Changes to an antibody Fv against YukD

The target was YukD, a protein of the WXG100 secretion system (Wss) from Bacillaceae.

Target sequence: MPNYLKVDNQLIVWHVLRRENEMNPSNIGLPTRLDVTTDQLLETCLDTYQADKEKNYRFILKRGTGDIDIPLGVTLKDAGIRNGDYIEIAAV

Starting heavy chain (HC) and light chain (LC), each numbered sequentially: VH: QVQLVQSGAEVKKPGASVKVSCKASGYSFKYNKSHWVRQAPGQGLEWMGETNFDPRFTTYNEKFKGKATMTRDTSTSTAYMELSSLRSEDTAVYYCTIEKNYRIPLAYWGQGTLVTVSS VL: DIVMTQTPLSLSVTPGQPASISCRSSQSLEFTPGSYALEWYLQKPGQSPKLLIYKASNRFSGVPDRFSGSGSGTGFTLKISRVEAEDVGVYYCFQNLHRTGTFGGGTKLEIK

Predicted complex (target, then binder):
């Protein structure tokens, strides 16, 4: 199968903003880069959802064996985030 | 309301070590970065480094690598900064500070801890 | 490292008059499109620093509206529309764009 993500710095990350009143939230695929930081990615995600930027958020990598809290202010590469990973963003 | 309370002033001899604590309250400590800032007498502010809940991502200003060690205990909402091999030029006020939300660095500050190094 | 250059080193201002403080960075501070990772702090005599402005132009909670920030790219300005006696102290700009923070050298504000 061809991999249309052939540039070594690019990936797609799936994300969802957990909102208090949202019954069936849909995830969104976001093209991004390995050298982007998790707080830069968070700002882009919050803009997409038009979410309140004055709140504190946690960044949760959802993998089959469990949830992994990802610190803000680190690159996606250093956080170990890979193409197709699923991220939940929740206010804390 | 957010409150950062640092440990008290220390007087040390050259060659000793000191560990400054900073306890946060009224705040979601785990998910936001902690920073340390130095101010020598009569001087400006110097950023020393930052920590988060994952120690792999602690970042030091090059000036303080090998001199400062920054750790934290999320279960007690406490940040720590240890200085080793103290010299008289390490005399300064040391501030702990924390971010607000995802990208407002140094939003909340502790009262500062004076460390005096004299023989 | 990103070098932060503040001017002037000091200001002496008559109460009620405006003041302006400049900060220049050696690299662009654009964080995401249209957003700049530049903060302004005030350290009043004998006190800890306090945040005034974040992301170049946003006033932090409790900061009087006579304080405003502007700028983009590498050049940033803090303005005080009418200086009051309580505004004395040292003003610092700060960036932490690439996880290595740097302060400007500071600008001391005094009342004439």
């Amino acid at each position: 199968m061809p991999n249309y993500l052939k540039v070594d710095n690019q990936l797609i990350v799936w994300h969802v903003l957990r909102r208090e009143n949202e019954m069936n939230p849909s995830n969104i695929g976001l093209p991004t880069r390995l050298d982007v930081t998790t707080d830069q990615l968070l700002e882009t995600c919050l803009d997409t959802y038009q979410a309140d930027k004055e709140k504190n958020y946690r960044f949760i990598l959802k993998r089959g064996t469990g949830d992994i809290d990802i610190p803000l202010g680190v690159t996606l590469k250093d956080a170990g985030i890979r193409n197709g990973d699923y991220i939940e963003i929740a206010a804390v | 309301q957010v409150q950062l309370v640092q440990s008290g002033a220390e007087v040390k001899k050259p060659g000793a070590s000191v560990k400054v604590s900073c306890k946060a309250s009224g705040y979601s400590f785990k998910y936001n970065k902690s920073h340390w800032v130095r101010q020598a007498p009569g001087q400006g502010l110097e950023w020393m480094g930052e920590t988060n809940f994952d120690p792999r991502f602690t970042t030091y200003n090059e000036k303080f690598k090998g001199k400062a060690t920054m750790t934290r205990d999320t279960s007690t909402s406490t940040a720590y900064m240890e200085l080793s091999s103290l010299r008289s030029e390490d005399t300064a006020v040391y501030y702990c500070t924390i971010e607000k939300n995802y990208r407002i660095p140094l939003a909340y500050w502790g009262q500062g801890t004076l460390v005096t190094v004299s023989s | 490292d990103i070098v932060m250059t503040q001017t002037p080193l000091s200001l002496s201002v008559t109460p009620g008059q405006p003041a302006s403080i400049s900060c220049r960075s050696s690299q662009s501070l654009e964080f995401t499109p249209g957003s700049y990772a530049l903060e302004w702090y005030l350290q009043k005599p004998g006190q800890s620093p306090k945040l005034l402005i974040y992301k170049a132009s946003n006033r932090f909670s409790g900061v009087p509206d006579r304080f405003s920030g502007s700028g983009s790219g590498t050049g940033f300005t803090l303005k005080i529309s009418r200086v009051e006696a309580e505004d004395v102290g040292v003003y610092y700009c700060f960036q932490n764009l690439h996880r290595t923070g740097t302060f400007g050298g500071g600008t001391k504000l005094e009342i004439k």

All structures and binding outcomes here were computed predictions, not measurements.

The first candidate combined HC K33G and D54E and was strongly disfavored by the calculation. HC Lys33 had only grazed target Leu72 and Gly73, and HC Asp54 had brushed target Pro71. The candidate could not be placed reliably on the target, and those faint contacts did not explain so large a setback.

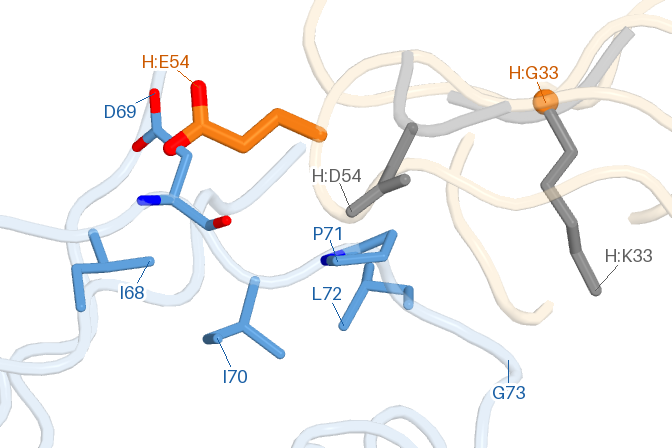
HC K33G and D54E overlaid on the starting pose near target Pro71, Leu72 and Gly73, with old side chains gray, new ones orange and target residues blue. Each close-up shows one of several predicted models, with close polar atoms joined by dashes; some don't hold up in repeat predictions, and the text doesn't count them.

HC Y31F with Y102L was predicted to be neutral, so the starting sequence remained the working design. HC Phe31 lay against target Arg58, Asp69 and Val92, as the tyrosine had. HC Leu102 kept the contacts with target Leu42, Glu43 and Leu46 and added Lys53. Preserved packing may have sufficed, although LC Thr32 lost its hydrogen bond to target Glu43.

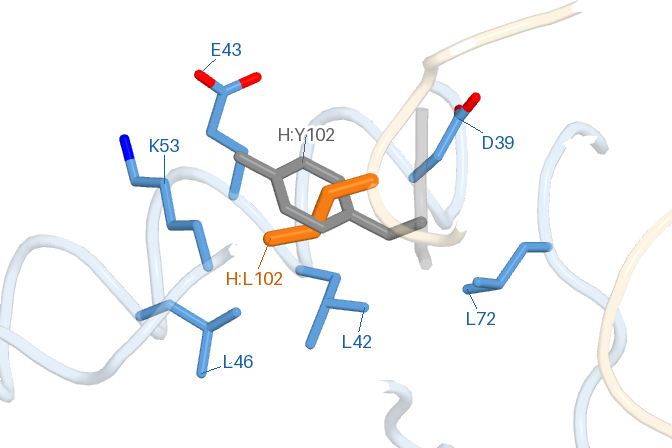
HC Y102L beside target Leu42, Glu43, Leu46 and Lys53.

Pairing HC Y31K with LC Y54N was predicted to destabilize the complex. HC Lys31 replaced the ring's packing with a positive charge near target Arg58, a likely repulsion. LC Asn54, shorter than the tyrosine, lost the hydrogen bond to target Glu54. Either change could have been responsible.

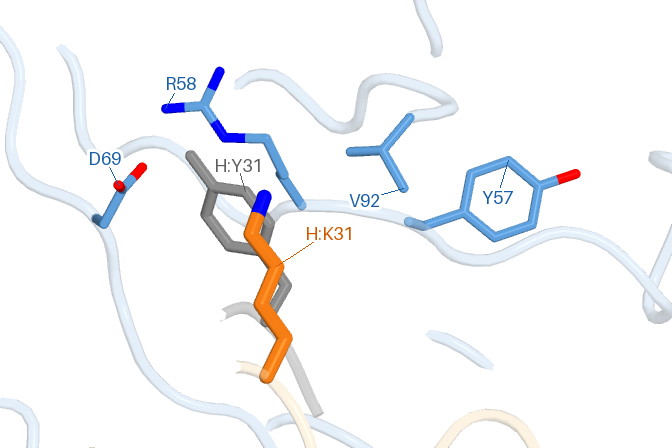
HC Y31K near target Arg58, Asp69 and Val92.

A candidate carrying HC Y31D and F53H was predicted to bind more weakly. HC Asp31 found no stable partner, despite a charge opposite to that of target Arg58. HC Phe53 had covered target Asp69, Ile70 and Pro71, whereas the smaller, more polar histidine met only Pro71. Both positions thus gave up packing.

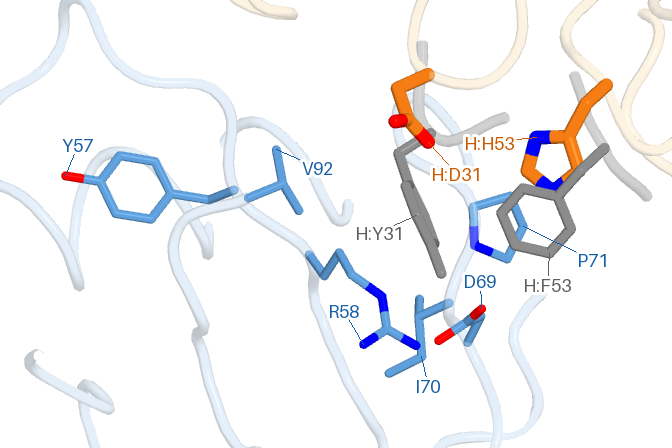
HC Y31D and F53H with target Arg58, Asp69, Ile70 and Pro71.

HC N101G alone was inferior by the score. Glycine preserved the backbone hydrogen bond to target Asn56 but lacked the side chain that had rested on target Glu54. LC Thr32 also came away from target Glu43. New packing by HC Ser28 and Lys100 apparently did not compensate, and glycine may have loosened the loop.

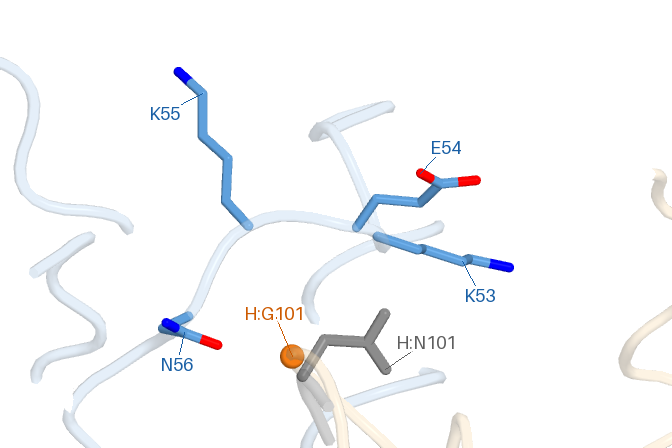
HC N101G beside target Glu54 and Asn56.

HC K33Y was predicted to stabilize the complex, and this candidate became the working design. Where lysine had scarcely reached the target, tyrosine packed against target Leu72 and hydrogen-bonded to its backbone. A ring tipped with a hydroxyl probably suited a loop offering both a nonpolar side chain and free backbone groups. Elsewhere, HC Lys100 gained a backbone hydrogen bond to target Asn56, and HC Arg103 formed a salt bridge with target Glu43 while nearing the like-charged Lys53. LC Arg99 lost its hydrogen bond to target Gly73.

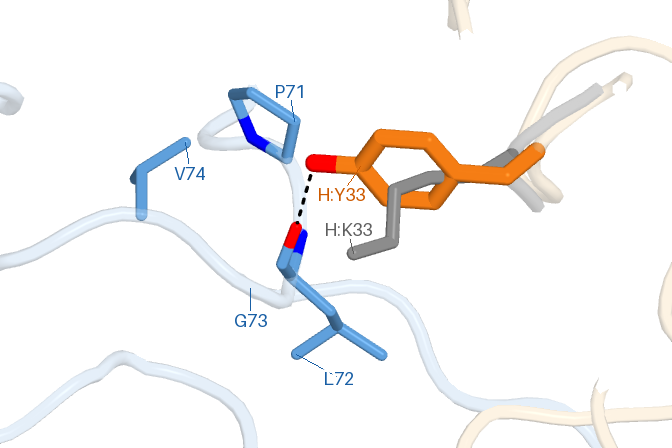
HC K33Y alongside target Pro71, Leu72, Gly73 and Val74.

On that background, HC Y102F with LC R99G was predicted to be deleterious. HC Phe102 retained the tyrosine's packing but, lacking a hydroxyl, lost the hydrogen bond that Tyr102 now made to target Glu43. LC Gly99 gave up the arginine's contacts with target Gly73 and Val74. The two effects could not be separated.

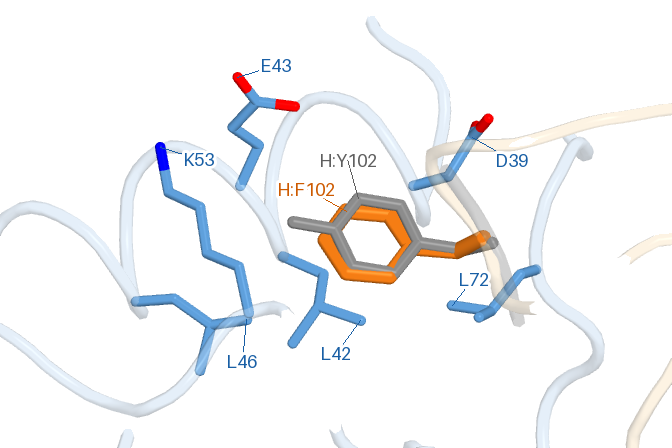
HC Y102F among target Asp39, Leu42, Glu43, Leu46 and Leu72.

The calculation disfavored HC F53W. Tryptophan covered target Asp69, Ile70 and Pro71 just as phenylalanine had, so the local contacts offered no explanation. The larger ring may have shifted the fit, since HC Lys100 lost its backbone hydrogen bond to target Asn56.

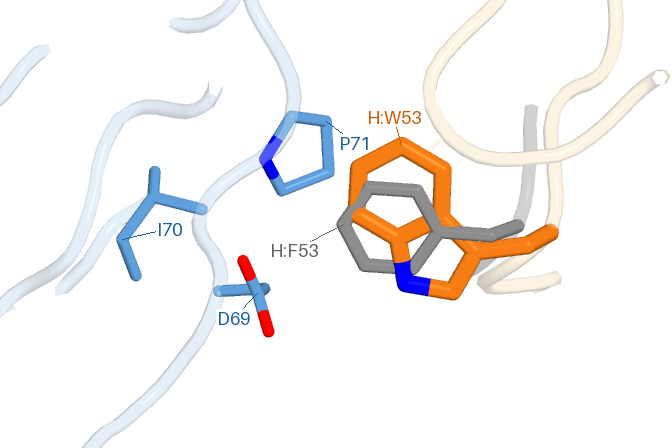
HC F53W next to target Asp69, Ile70 and Pro71.

HC T58I was predicted to be neutral and was not kept. Neither threonine nor isoleucine made lasting contact with the target, which probably made polarity unimportant there. A salt bridge appeared between HC Arg103 and target Glu54 without evident benefit.

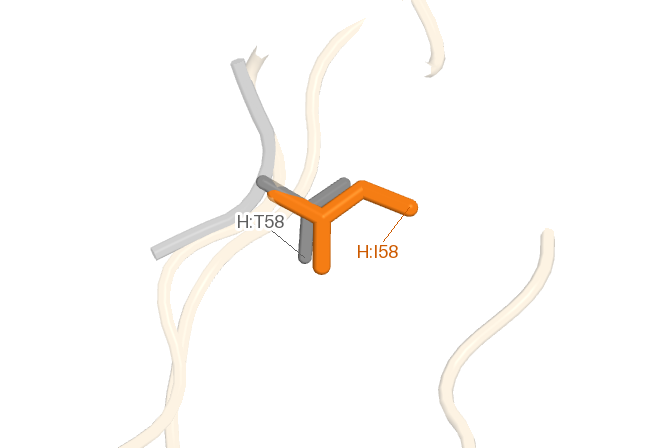
HC T58I, with no target residue close enough to be drawn.

Together, HC F53Q and Y102F were predicted to weaken binding. HC Gln53 made none of the ring's contacts with target Asp69, Ile70 and Pro71, and neighboring HC Asn52 also left Pro71. HC Phe102 again packed without bonding to target Glu43. Lost nonpolar contact was a plausible cause, though the missing hydroxyl may have contributed.

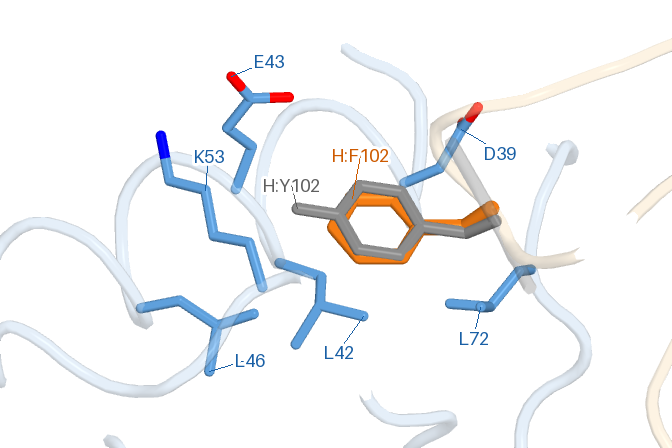
HC Y102F with target Leu42, Glu43, Leu46 and Lys53.

The candidate with HC S28N and E99N was predicted to bind more tightly and became the working design. Neither original residue had held a target contact; HC Asn28 now just brushed target Val92, and HC Asn99 still had no partner. Elsewhere, HC Asp54 settled against target Pro71, HC Tyr102 traded target Leu72 for Lys53, and HC Arg103 formed a salt bridge with target Glu54. That bridge had also accompanied the neutral HC T58I, so it was unlikely to be the whole explanation. The effect may have been indirect, through loop shape or removal of a negative charge, and neither change could be credited alone.

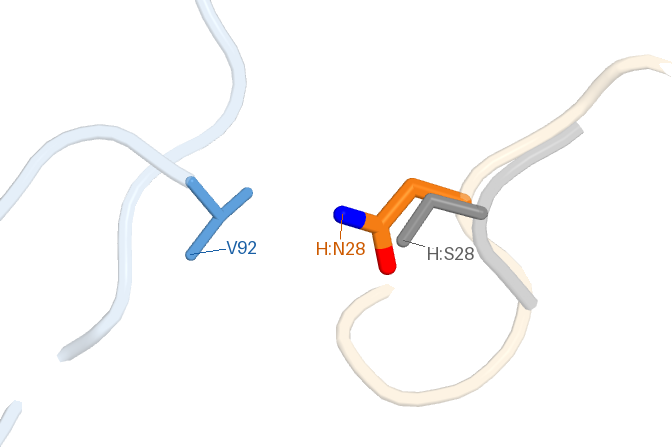
HC S28N near target Val92.

LC F31H left predicted binding about the same and was not adopted. Phenylalanine had lain against target Asp39, Gln40 and Glu43. Histidine kept the packing and backbone hydrogen bond at Gln40 and added a hydrogen bond to Asp39, perhaps balancing the packing it lost.

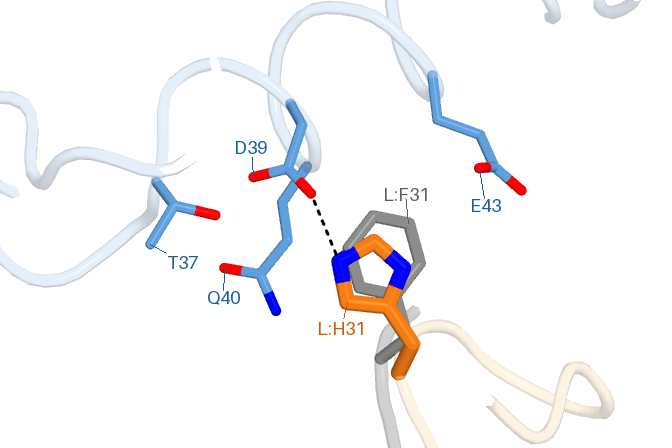
LC F31H beside target Asp39, Gln40 and Glu43.

HC N52V was equivalent by the score, leaving the working design unchanged. Valine rested on target Pro71 as the similarly sized asparagine had, suggesting that this contact did not need a polar amide.

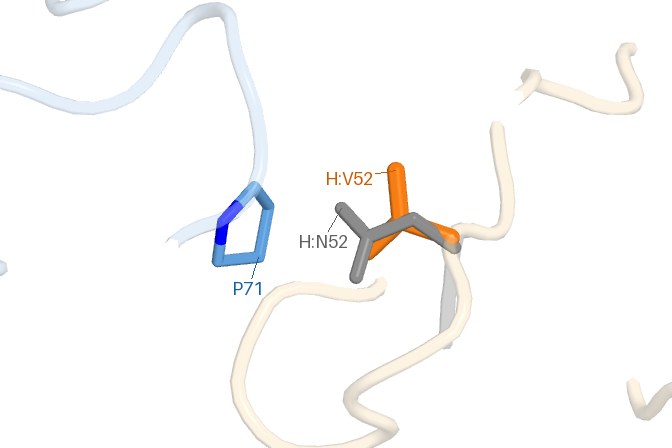
HC N52V next to target Pro71.

Combining HC N52F and F53R was predicted to destabilize the complex. HC Phe52 still met target Pro71, while HC Arg53 exchanged the ring's packing for a salt bridge with target Asp69. HC Asp54 lost contact with target Pro71, and HC Phe57 with target Val74 and Asp78. The new charge pair apparently could not repay the disruption along this HC loop.

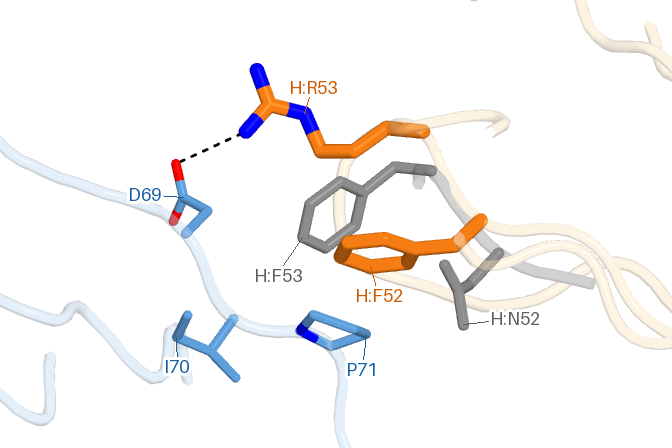
HC N52F and F53R with target Asp69, Ile70 and Pro71.

HC K30F with F53V was inferior by the score. HC Lys30 had no persistent contact in the working design, and phenylalanine found none either. HC Val53 only skimmed target Pro71, probably being too short to span Asp69 to Pro71 as the ring had. HC Asn52 traded its packing for a hydrogen bond to the target Leu72 backbone, and HC Asn32 lost its bond to target Asn56.

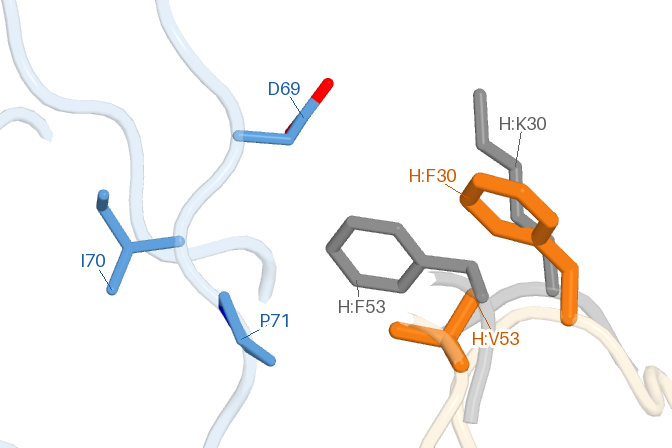
HC K30F and F53V with target Asp69, Ile70 and Pro71.

The best design overall carried HC S28N, K33Y and E99N. It was far superior to the start by the score, and its interface was predicted with moderate confidence.

Final sequence: VH: QVQLVQSGAEVKKPGASVKVSCKASGYNFKYNYSHWVRQAPGQGLEWMGETNFDPRFTTYNEKFKGKATMTRDTSTSTAYMELSSLRSEDTAVYYCTINKNYRIPLAYWGQGTLVTVSS VL: DIVMTQTPLSLSVTPGQPASISCRSSQSLEFTPGSYALEWYLQKPGQSPKLLIYKASNRFSGVPDRFSGSGSGTGFTLKISRVEAEDVGVYYCFQNLHRTGTFGGGTKLEIK

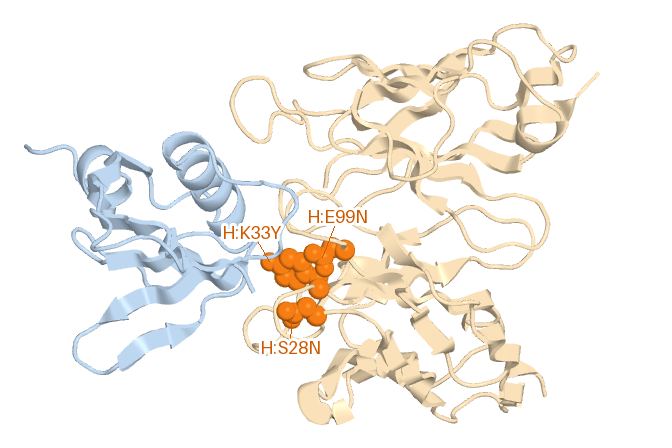
The whole final complex, with the target pale blue, the binder pale orange and the side chains changed by HC S28N, K33Y and E99N as orange spheres.

The predictions favored aromatic side chains along the target stretch from Asp69 to Val74: HC Tyr33 packing against Leu72 and bonding to the backbone, with HC Phe53 and Phe57 around Pro71. On the target helix from Asp39 to Leu46, they favored bulky residues at HC 102 and LC 31, where leucine (in a paired change) and histidine, respectively, were tolerated. Near target Arg58, tyrosine or phenylalanine served at HC 31. Polar residues completed the modelled interface, with HC Arg103 pairing with target Glu43 and Glu54, LC Tyr54 and HC Asn101 bonding to target Glu54, and LC Arg99 reaching target Gly73. Asparagines at HC 28 and 99 were favored as a pair.

The calculation argued against tryptophan at HC 53 and glycine at HC 101. Less certainly, because they came in pairs, it also disfavored every other tested replacement of HC Phe53, a charge at HC 31, and shortened side chains at HC 33, LC 54 or LC 99.